The site on the UPF0102 protein DFJ65_1685, from Dermacoccaceae, poses a mixed chemical problem. Acidic and basic side chains lie close together, beside exposed strand backbone and a patch of leucines and aromatic rings. A partner must satisfy the polar groups it takes out of water while also covering the greasy surface.

Target sequence: MDEEMTRHRRSLGAQGEEIAADYLRSLDWSLLERNWRCNEGELDMIAYDCETGAVVAVEVKTRNTAHFGRPVEHVGQDKIDRVHRLVRRWLYEQGLFAREVRVDLIGIVLVDDAVVDLEHLRDIA

Starting 93-residue minibinder: SEILREIRKAAEKLAELAGDPEILEKVEREIKKYPGEDGIKALIKFMIDLVRDIRREFPGVDRAELQRVKDEVLDAAKQNGFSLADLLELLEQ

Predicted structure:
Amino acid sequence: MDEEMTRHRRSLGAQGEEIAADYLRSLDWSLLERNWRCNEGELDMIAYDCETGAVVAVEVKTRNTAHFGRPVEHVGQDKIDRVHRLVRRWLYEQGLFAREVRVDLIGIVLVDDAVVDLEHLRDIA
Amino acid sequence: SEILREIRKAAEKLAELAGDPEILEKVEREIKKYPGEDGIKALIKFMIDLVRDIRREFPGVDRAELQRVKDEVLDAAKQNGFSLADLLELLEQ
């Protein structure tokens, strides 16, 4: 299983993150950081939104079910607040603590390696 | 150096994406302007601007692939000592 790199199959979360990365690139955004970790948590992606000039923490939620119903689950305020604290810590480590930040969510439904749905919720905090 | 190798690799990908081999020659001429390490920041800026120019001049190019090449250049710069502040300044023009 670990050596499926020759077949290039990835976990559901990793597939979702790559799809999200390509989606953001199609918007001409630059990916500044991926899978950043510190002792307080982790961030999926940090991007530069060239349209607004914002530094954006992007959280990716990927599911493998095509349930008929509401396509998006709410992200709790505690998670949003944590992501805000983490991206500010990341900026502090770079000497950029005064810069404006934003938190976005990308929800992906991936069935049999096909993207069934992609939703980009901007500025959820 | 490692950064120049990554820049040349990026140039080859850009030329292929745009279908224009003159892009590779343009990058090679730019590299020759900056012998040694003194001009690496200017060369990174040139590559960022080149990606923007290609996007404008070749509207049929795959934007995600073009941006992926740009991200590879930024990653190479970061691994070669460029701070995030340096990179954001270059992205903001």
């Amino acid at each position: 299983m670990d050596e499926e790199m020759t077949r290039h199959r990835r976990s559901l979360g990793a597939q979702g993150e790559e799809i999200a990365a390509d989606y953001l690139r199609s918007l001409d955004w630059s990916l500044l950081e991926r899978n950043w970790r510190c002792n307080e948590g982790e961030l999926d992606m940090i991007a530069y939104d060239c349209e607004t000039g914002a530094v954006v923490a992007v959280e990716v939620k990927t599911r493998n079910t095509a349930h008929f119903g509401r396509p998006v689950e709410h992200v709790g305020q505690d998670k949003i607040d944590r992501v805000h604290r983490l991206v500010r810590r990341w900026l502090y480590e770079q000497g950029l603590f005064a810069r404006e930040v934003r938190v976005d969510l990308i929800g992906i439904v991936l069935v049999d390696d096909a993207v069934v749905d992609l939703e980009h919720l901007r500025d959820i905090a | 150096s490692e950064i120049l190798r990554e820049i040349r690799k990026a140039a080859e990908k850009l030329a292929e994406l745009a279908g224009d081999p003159e892009i590779l020659e343009k990058v090679e001429r730019e590299i020759k302007k900056y012998p040694g390490e003194d001009g690496i920041k200017a060369l990174i800026k040139f590559m960022i601007d080149l990606v923007r120019d290609i996007r404008r001049e070749f509207p049929g190019v795959d934007r995600a692939e073009l941006q992926r090449v740009k991200d590879e250049v930024l990653d190479a710069a970061k691994q070669n000592g460029f701070s995030l502040a340096d990179l954001l300044e270059l992205l903001e023009q």

None of these binders has been made or assayed; all structures and binding outcomes are computed. Each candidate is an edit of the template, the best design so far. Edited residues belong to the binder, and the residues they contact belong to the target.

## Candidate 1: A64F

Q: Consider A64F, in binder helix 4, where alanine rests against target R25 and S26. Does it raise, lower or preserve predicted binding?

A: It lowers it sharply. The model finds no reliable placement for the binder, probably because the ring is too bulky to fit against the target helix.

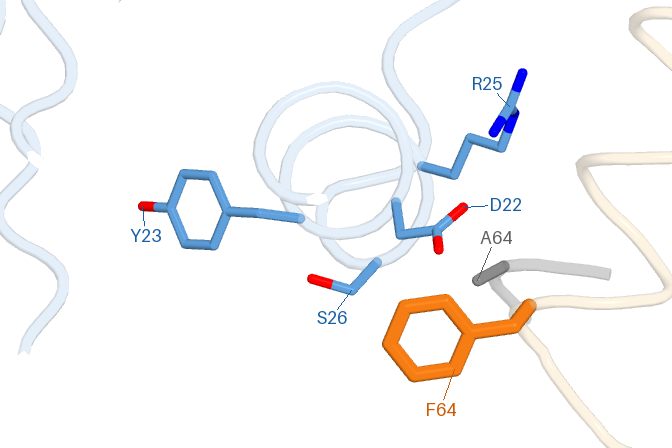
A64F near target D22, Y23, R25 and S26, with the old side chain gray, the new one orange and target residues blue. Only one of the repeated predictions is pictured each time, with dashes for its possible hydrogen bonds; the text follows the consensus of the predictions, so the two can differ.

## Candidate 2: K70R

Q: The helix 4 lysine only grazes target S30. Is K70R something I'd regret ordering?

A: Probably; predicted binding gets much worse, and no convincing complex forms. The charge is unchanged, and so faint a contact does not explain the loss.

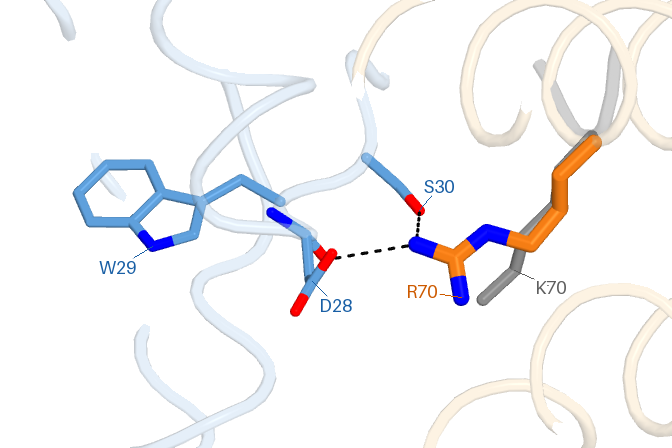
K70R near target D28, W29 and S30.

## Candidate 3: E92I

Q: In helix 5, E92 leans on target Y48 and forms a salt bridge with R99. Does E92I make a weaker binder?

A: Yes, weaker in the prediction. Isoleucine keeps the Y48 contact but cannot pair with R99, the likely cost. Binder L84 also loses L32, and binder L88 loses R99.

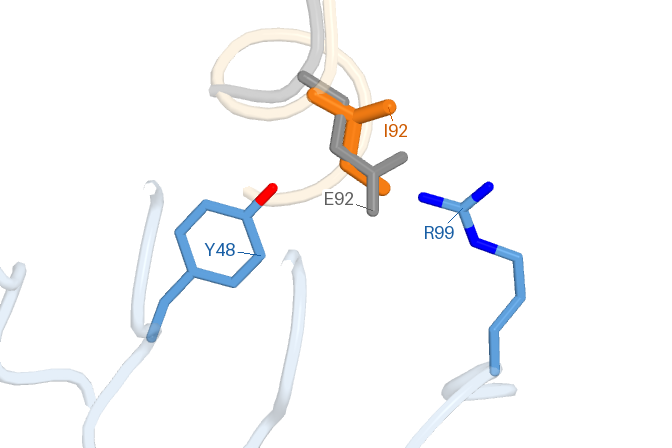
E92I with target Y48 and R99.

## Candidate 4: R63K

Q: R63, in helix 4, pairs with the acid of target D28. Is the R63K variant expected to bind more tightly than the template?

A: No, far less tightly, and its position on the target becomes uncertain. Lysine keeps the positive charge, so charge alone cannot account for this.

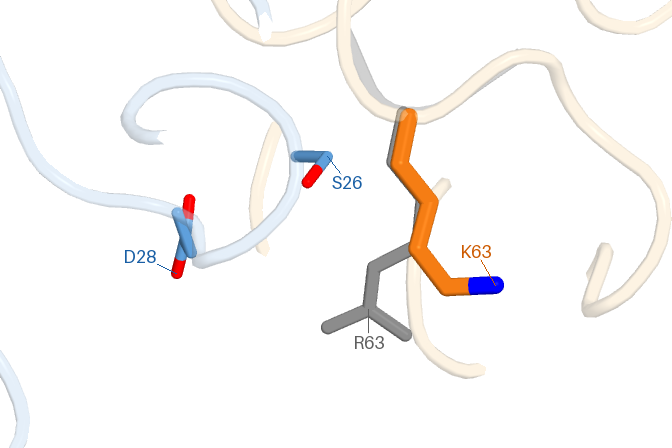
R63K near target S26 and D28.

## Candidate 5: L91V

Q: L91, in helix 5, lies against target Y48. Would L91V be a stronger or a weaker candidate?

A: Neither; it is predicted to be about equivalent, and the template stays. Valine still reaches Y48, which also gains a hydrogen bond from binder E92. A smaller hydrophobic group seems sufficient.

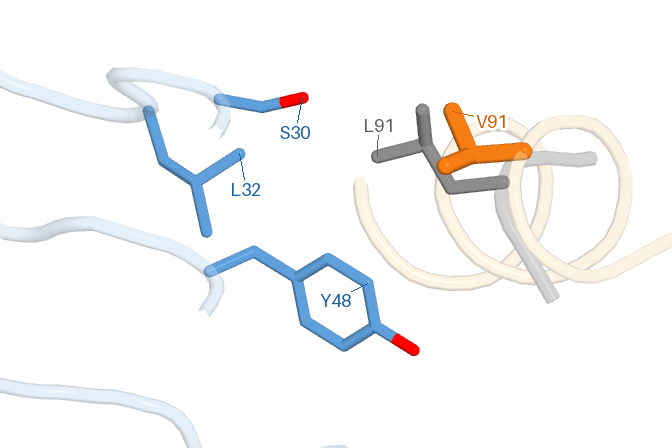
L91V near target S30, L32 and Y48.

## Candidate 6: A85F

Q: Consider A85F, where a helix 5 alanine touches target L96. What happens to predicted binding?

A: It is roughly preserved, and the edit is not kept. Phenylalanine touches the same leucine and finds no new partner, suggesting spare room but little to gain.

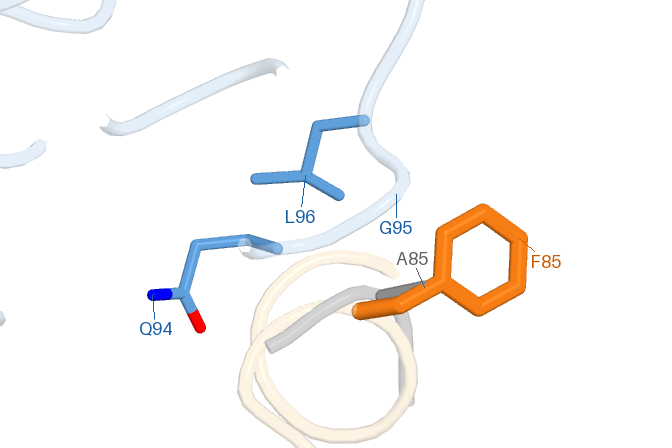
A85F near target Q94, G95 and L96.

## Candidate 7: E92W

Q: Would I regret ordering E92W, which replaces the glutamate contacting target Y48 and R99?

A: Probably; modelled binding falls steeply, and no dependable pose emerges. Tryptophan gives up the charge as isoleucine does, and its bulk may add crowding.

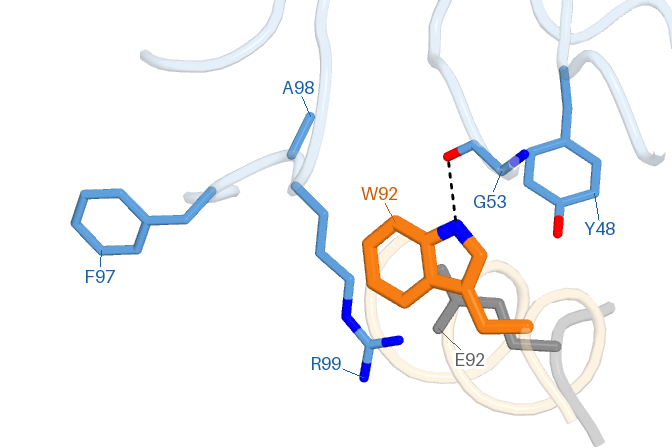
E92W near target Y48, G53, F97, A98 and R99.

## Candidate 8: R63A

Q: Does R63A, at the arginine that bridges to target D28, weaken the binder?

A: Yes, by prediction. Alanine merely brushes R25 and S26, and binder A64 loses S26. The missing bridge may contribute, but cannot explain why lysine fares worse than alanine.

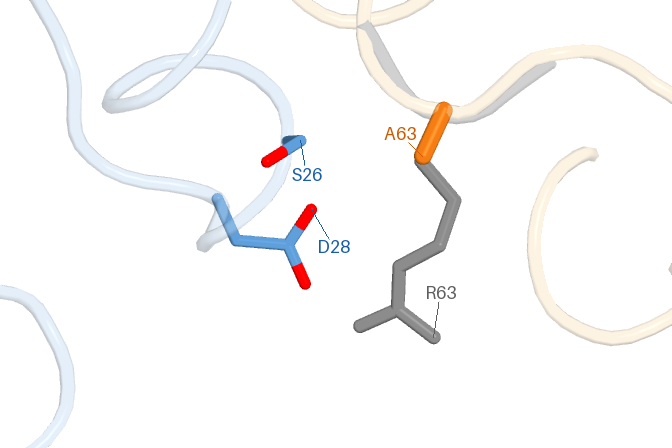
R63A near target S26 and D28.

## Candidate 9: E92Q

Q: E92Q puts an amide in place of the acid that meets target Y48 and R99. Should it bind more tightly than the template?

A: No, less tightly in the model. The Y48 contact survives, but the salt bridge goes, and binder L88 loses R99. Glutamine is nearly glutamate's shape, so the charge itself appears to matter.

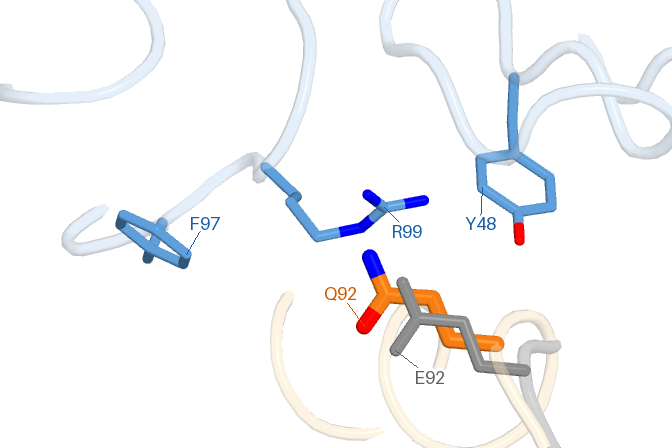
E92Q near target Y48, F97 and R99.

## Candidate 10: L88D

Q: L88, in helix 5, nestles against target Y48 and R99. Would L88D be stronger or weaker?

A: Much weaker, the prediction suggests, with no trustworthy complex. Although R99 offers an opposite charge, burying a carboxylate in these largely nonpolar surroundings is probably too costly.

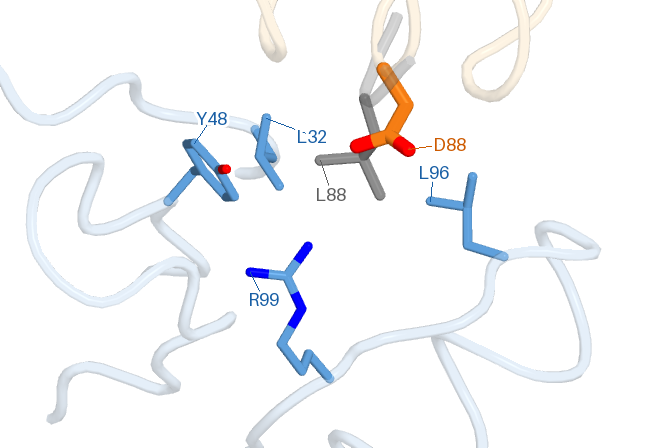
L88D near target L32, Y48, L96 and R99.

## Candidate 11: A64V

Q: Consider A64V, at the alanine facing target R25 and S26. Does predicted binding rise, fall or hold?

A: It rises greatly, and this candidate becomes the template. Valine packs against D22 and S26, and binder L91 gains contact with S30. Valine plausibly fills a space that alanine leaves open and phenylalanine overfills.

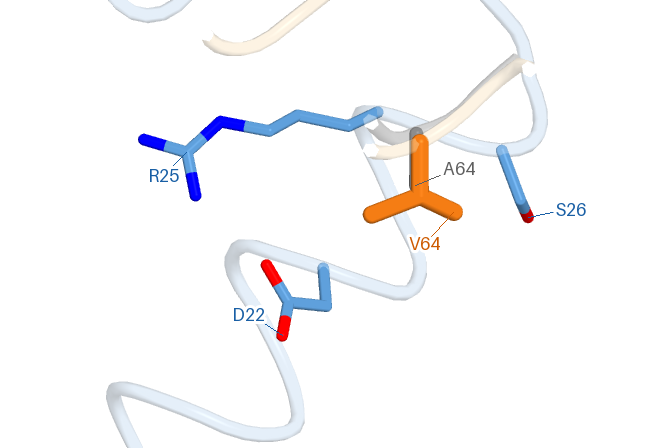
A64V with target D22, R25 and S26.

## Candidate 12: R63H

Q: With V64 in place, is R63H, at the arginine paired with target D28, an order I'd regret?

A: Not really; predicted binding is about unchanged, though the template keeps arginine. Histidine makes no lasting target contact, so the bridge looks dispensable here. Perhaps V64 makes the binder more forgiving, but lysine and alanine are tested only without it.

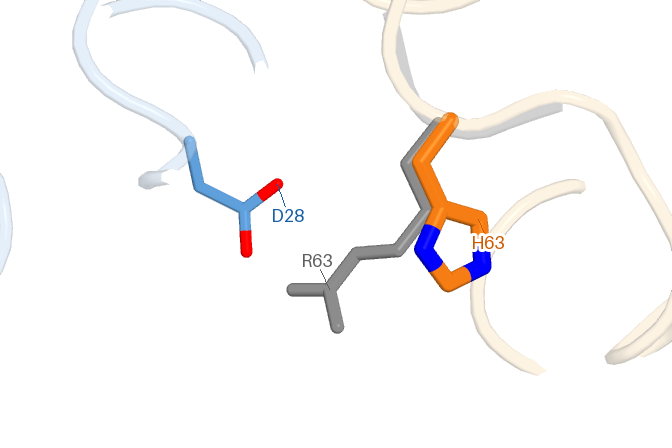
R63H near target D28.

## Candidate 13: Q67D

Q: Q67, in helix 4, lies against target R25, D28 and W29, hydrogen-bonding to S30 and the W29 backbone. Does Q67D make a weaker binder?

A: Yes, far weaker as computed. Aspartate still touches R25, but loses the hydrogen bonds and brings its negative charge near D28, both likely penalties. Binder R63 loses D28 and binder L88 loses R99. New links from binder R68 to E18 and binder K70 to D28 do not compensate.

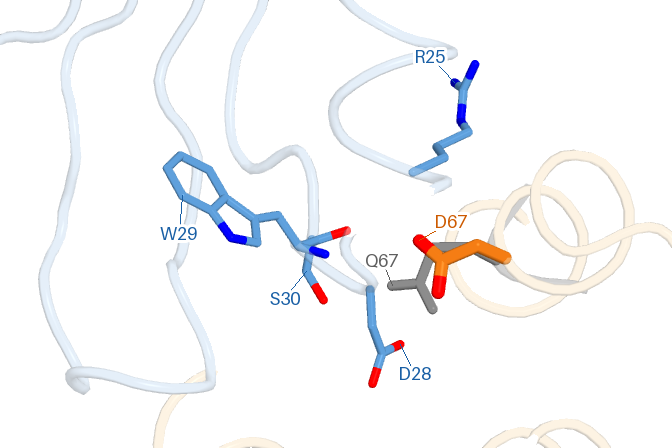
Q67D near target R25, D28, W29 and S30.

## Candidate 14: L88Q

Q: Does L88Q, at the leucine resting on target Y48 and R99, bind more tightly than the template?

A: No, it is predicted to bind much less tightly. Glutamine only skims L96 and F97. Since a neutral polar group suffers as aspartate does, lost hydrophobic packing is the likely common cause.

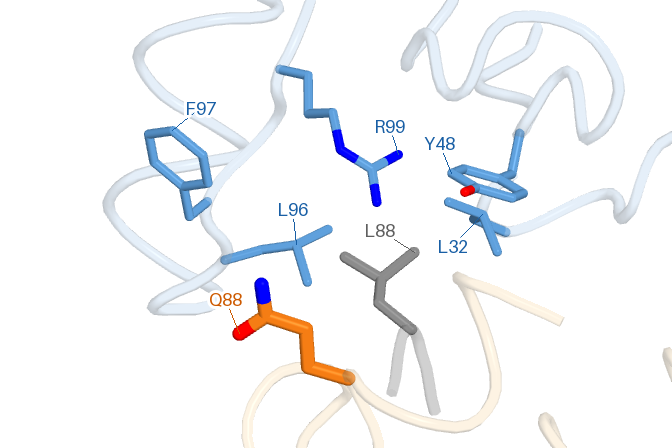
L88Q near target L32, Y48, L96, F97 and R99.

## Candidate 15: L91G

Q: L91 now covers target S30 and Y48. Would L91G be a stronger or a weaker candidate?

A: Far weaker, according to the model. Glycine hardly reaches Y48 and F97. Binder V64 gains R25, but binder L84 loses W90 and Q94, and binder L88 loses R99. Unlike valine, glycine offers no side chain to pack, and it may also loosen the helix.

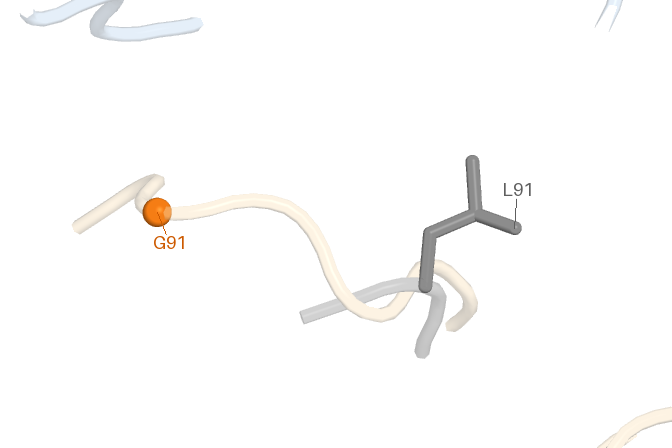
L91G, with the old binder superimposed on the new pose and no target residue drawn.

## Candidate 16: R68K

Q: Consider R68K in helix 4, where arginine bridges to target D22 and lies against the like-charged R25. How does predicted binding respond?

A: It holds about level, and the template stays. Lysine reproduces these contacts, while binder V64 gains R25. Either long, positive side chain seems to serve.

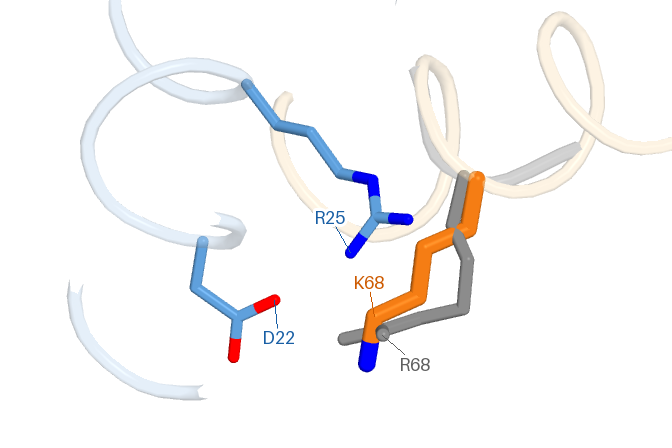
R68K with target D22 and R25.

## Candidate 17: D71N

Q: D71, in helix 4, forms a salt bridge with target R25, touches L31 and hydrogen-bonds to its backbone. Would I regret ordering D71N?

A: Probably; expected binding drops heavily, and the model cannot settle on a complex. Asparagine is similar in size but neutral, which points to the charge pairing with R25 as an anchor.

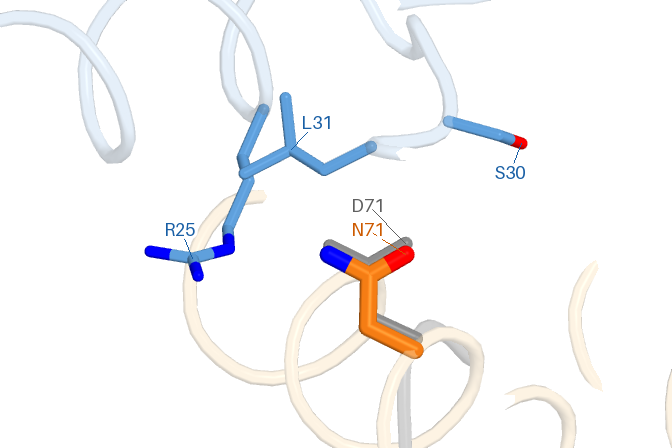
D71N near target R25, S30 and L31.

## Candidate 18: R68Q

Q: Does R68Q, at the arginine contacting target D22 and R25, weaken the binder?

A: Yes, it is predicted to. Glutamine stays against R25 but loses the D22 bridge that lysine retains. That attraction apparently outweighs any repulsion from R25.

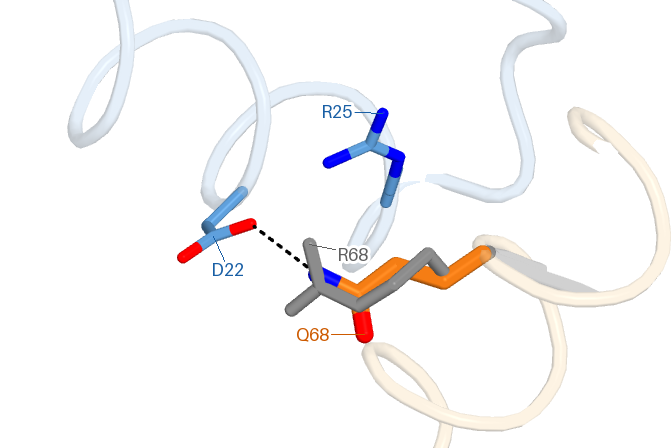
R68Q with target D22 and R25.

## Candidate 19: L84V

Q: L84, in helix 5, sits against target W90, Q94 and L96. Does L84V bind more tightly than the template?

A: Yes, more tightly in the prediction, and it becomes the template. Valine keeps W90 and Q94 and trades L96 for L32, while binder K70 gains a hydrogen bond to S30. The shorter side chain may let the helix seat more snugly.

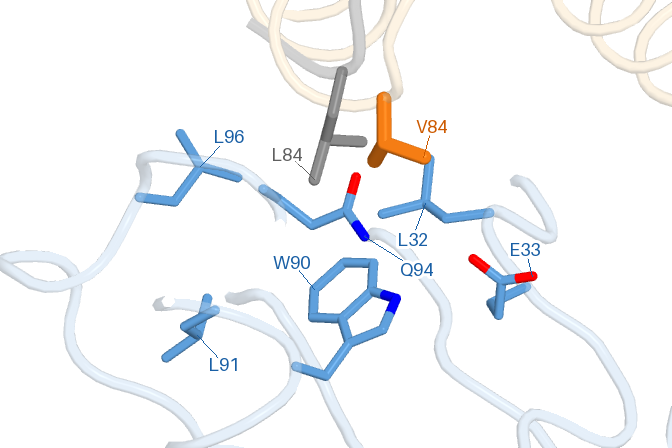
L84V near target L32, E33, W90, L91, Q94 and L96.

## What the target wants

The best design carries A64V and L84V and is predicted to bind far better than the start, with a confidently modelled interface.

Final sequence: SEILREIRKAAEKLAELAGDPEILEKVEREIKKYPGEDGIKALIKFMIDLVRDIRREFPGVDRVELQRVKDEVLDAAKQNGFSVADLLELLEQ

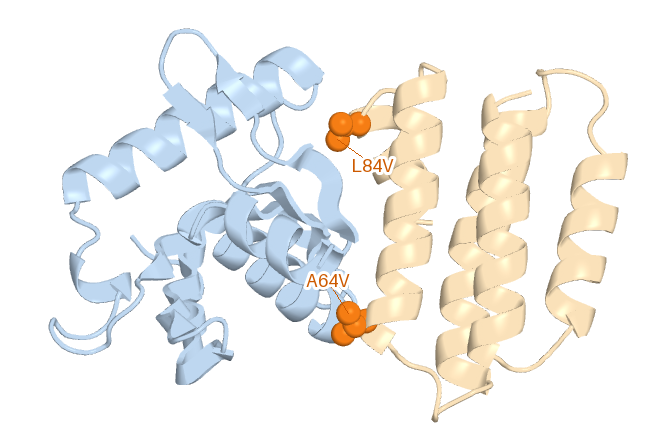
The final complex, with the target pale blue, the binder pale orange and side chains that differ from the start as orange spheres.

Along binder helix 4, the predictions favor matched polar groups: an acid at 71 for target R25, a positive side chain at 68 for target D22, and glutamine at 67 to hydrogen-bond with the target backbone. Among these, position 64 suits a compact valine. Lysine is preferred to arginine at 70, and arginine is a safe choice at 63, although histidine is tolerated alongside V64. Binder R55 and K78, never varied, add salt bridges to target D28 and E33.

Along helix 5, they favor moderately sized hydrophobic groups: valine at 84 against target L32, W90 and Q94, leucine at 88 against target L32, Y48, V55 and L96, and leucine or valine at 91 against target Y48. Glutamate at 92 completes the patch by pairing with target R99, while extra bulk at 85 brings no clear benefit.

The predictions argue against large rings at 64 or 92, an acid at 67, polar groups at 88, glycine at 91 and neutralizing 68, 71 or 92. Even swaps that keep the charge, such as R63K and K70R, can be costly in the model.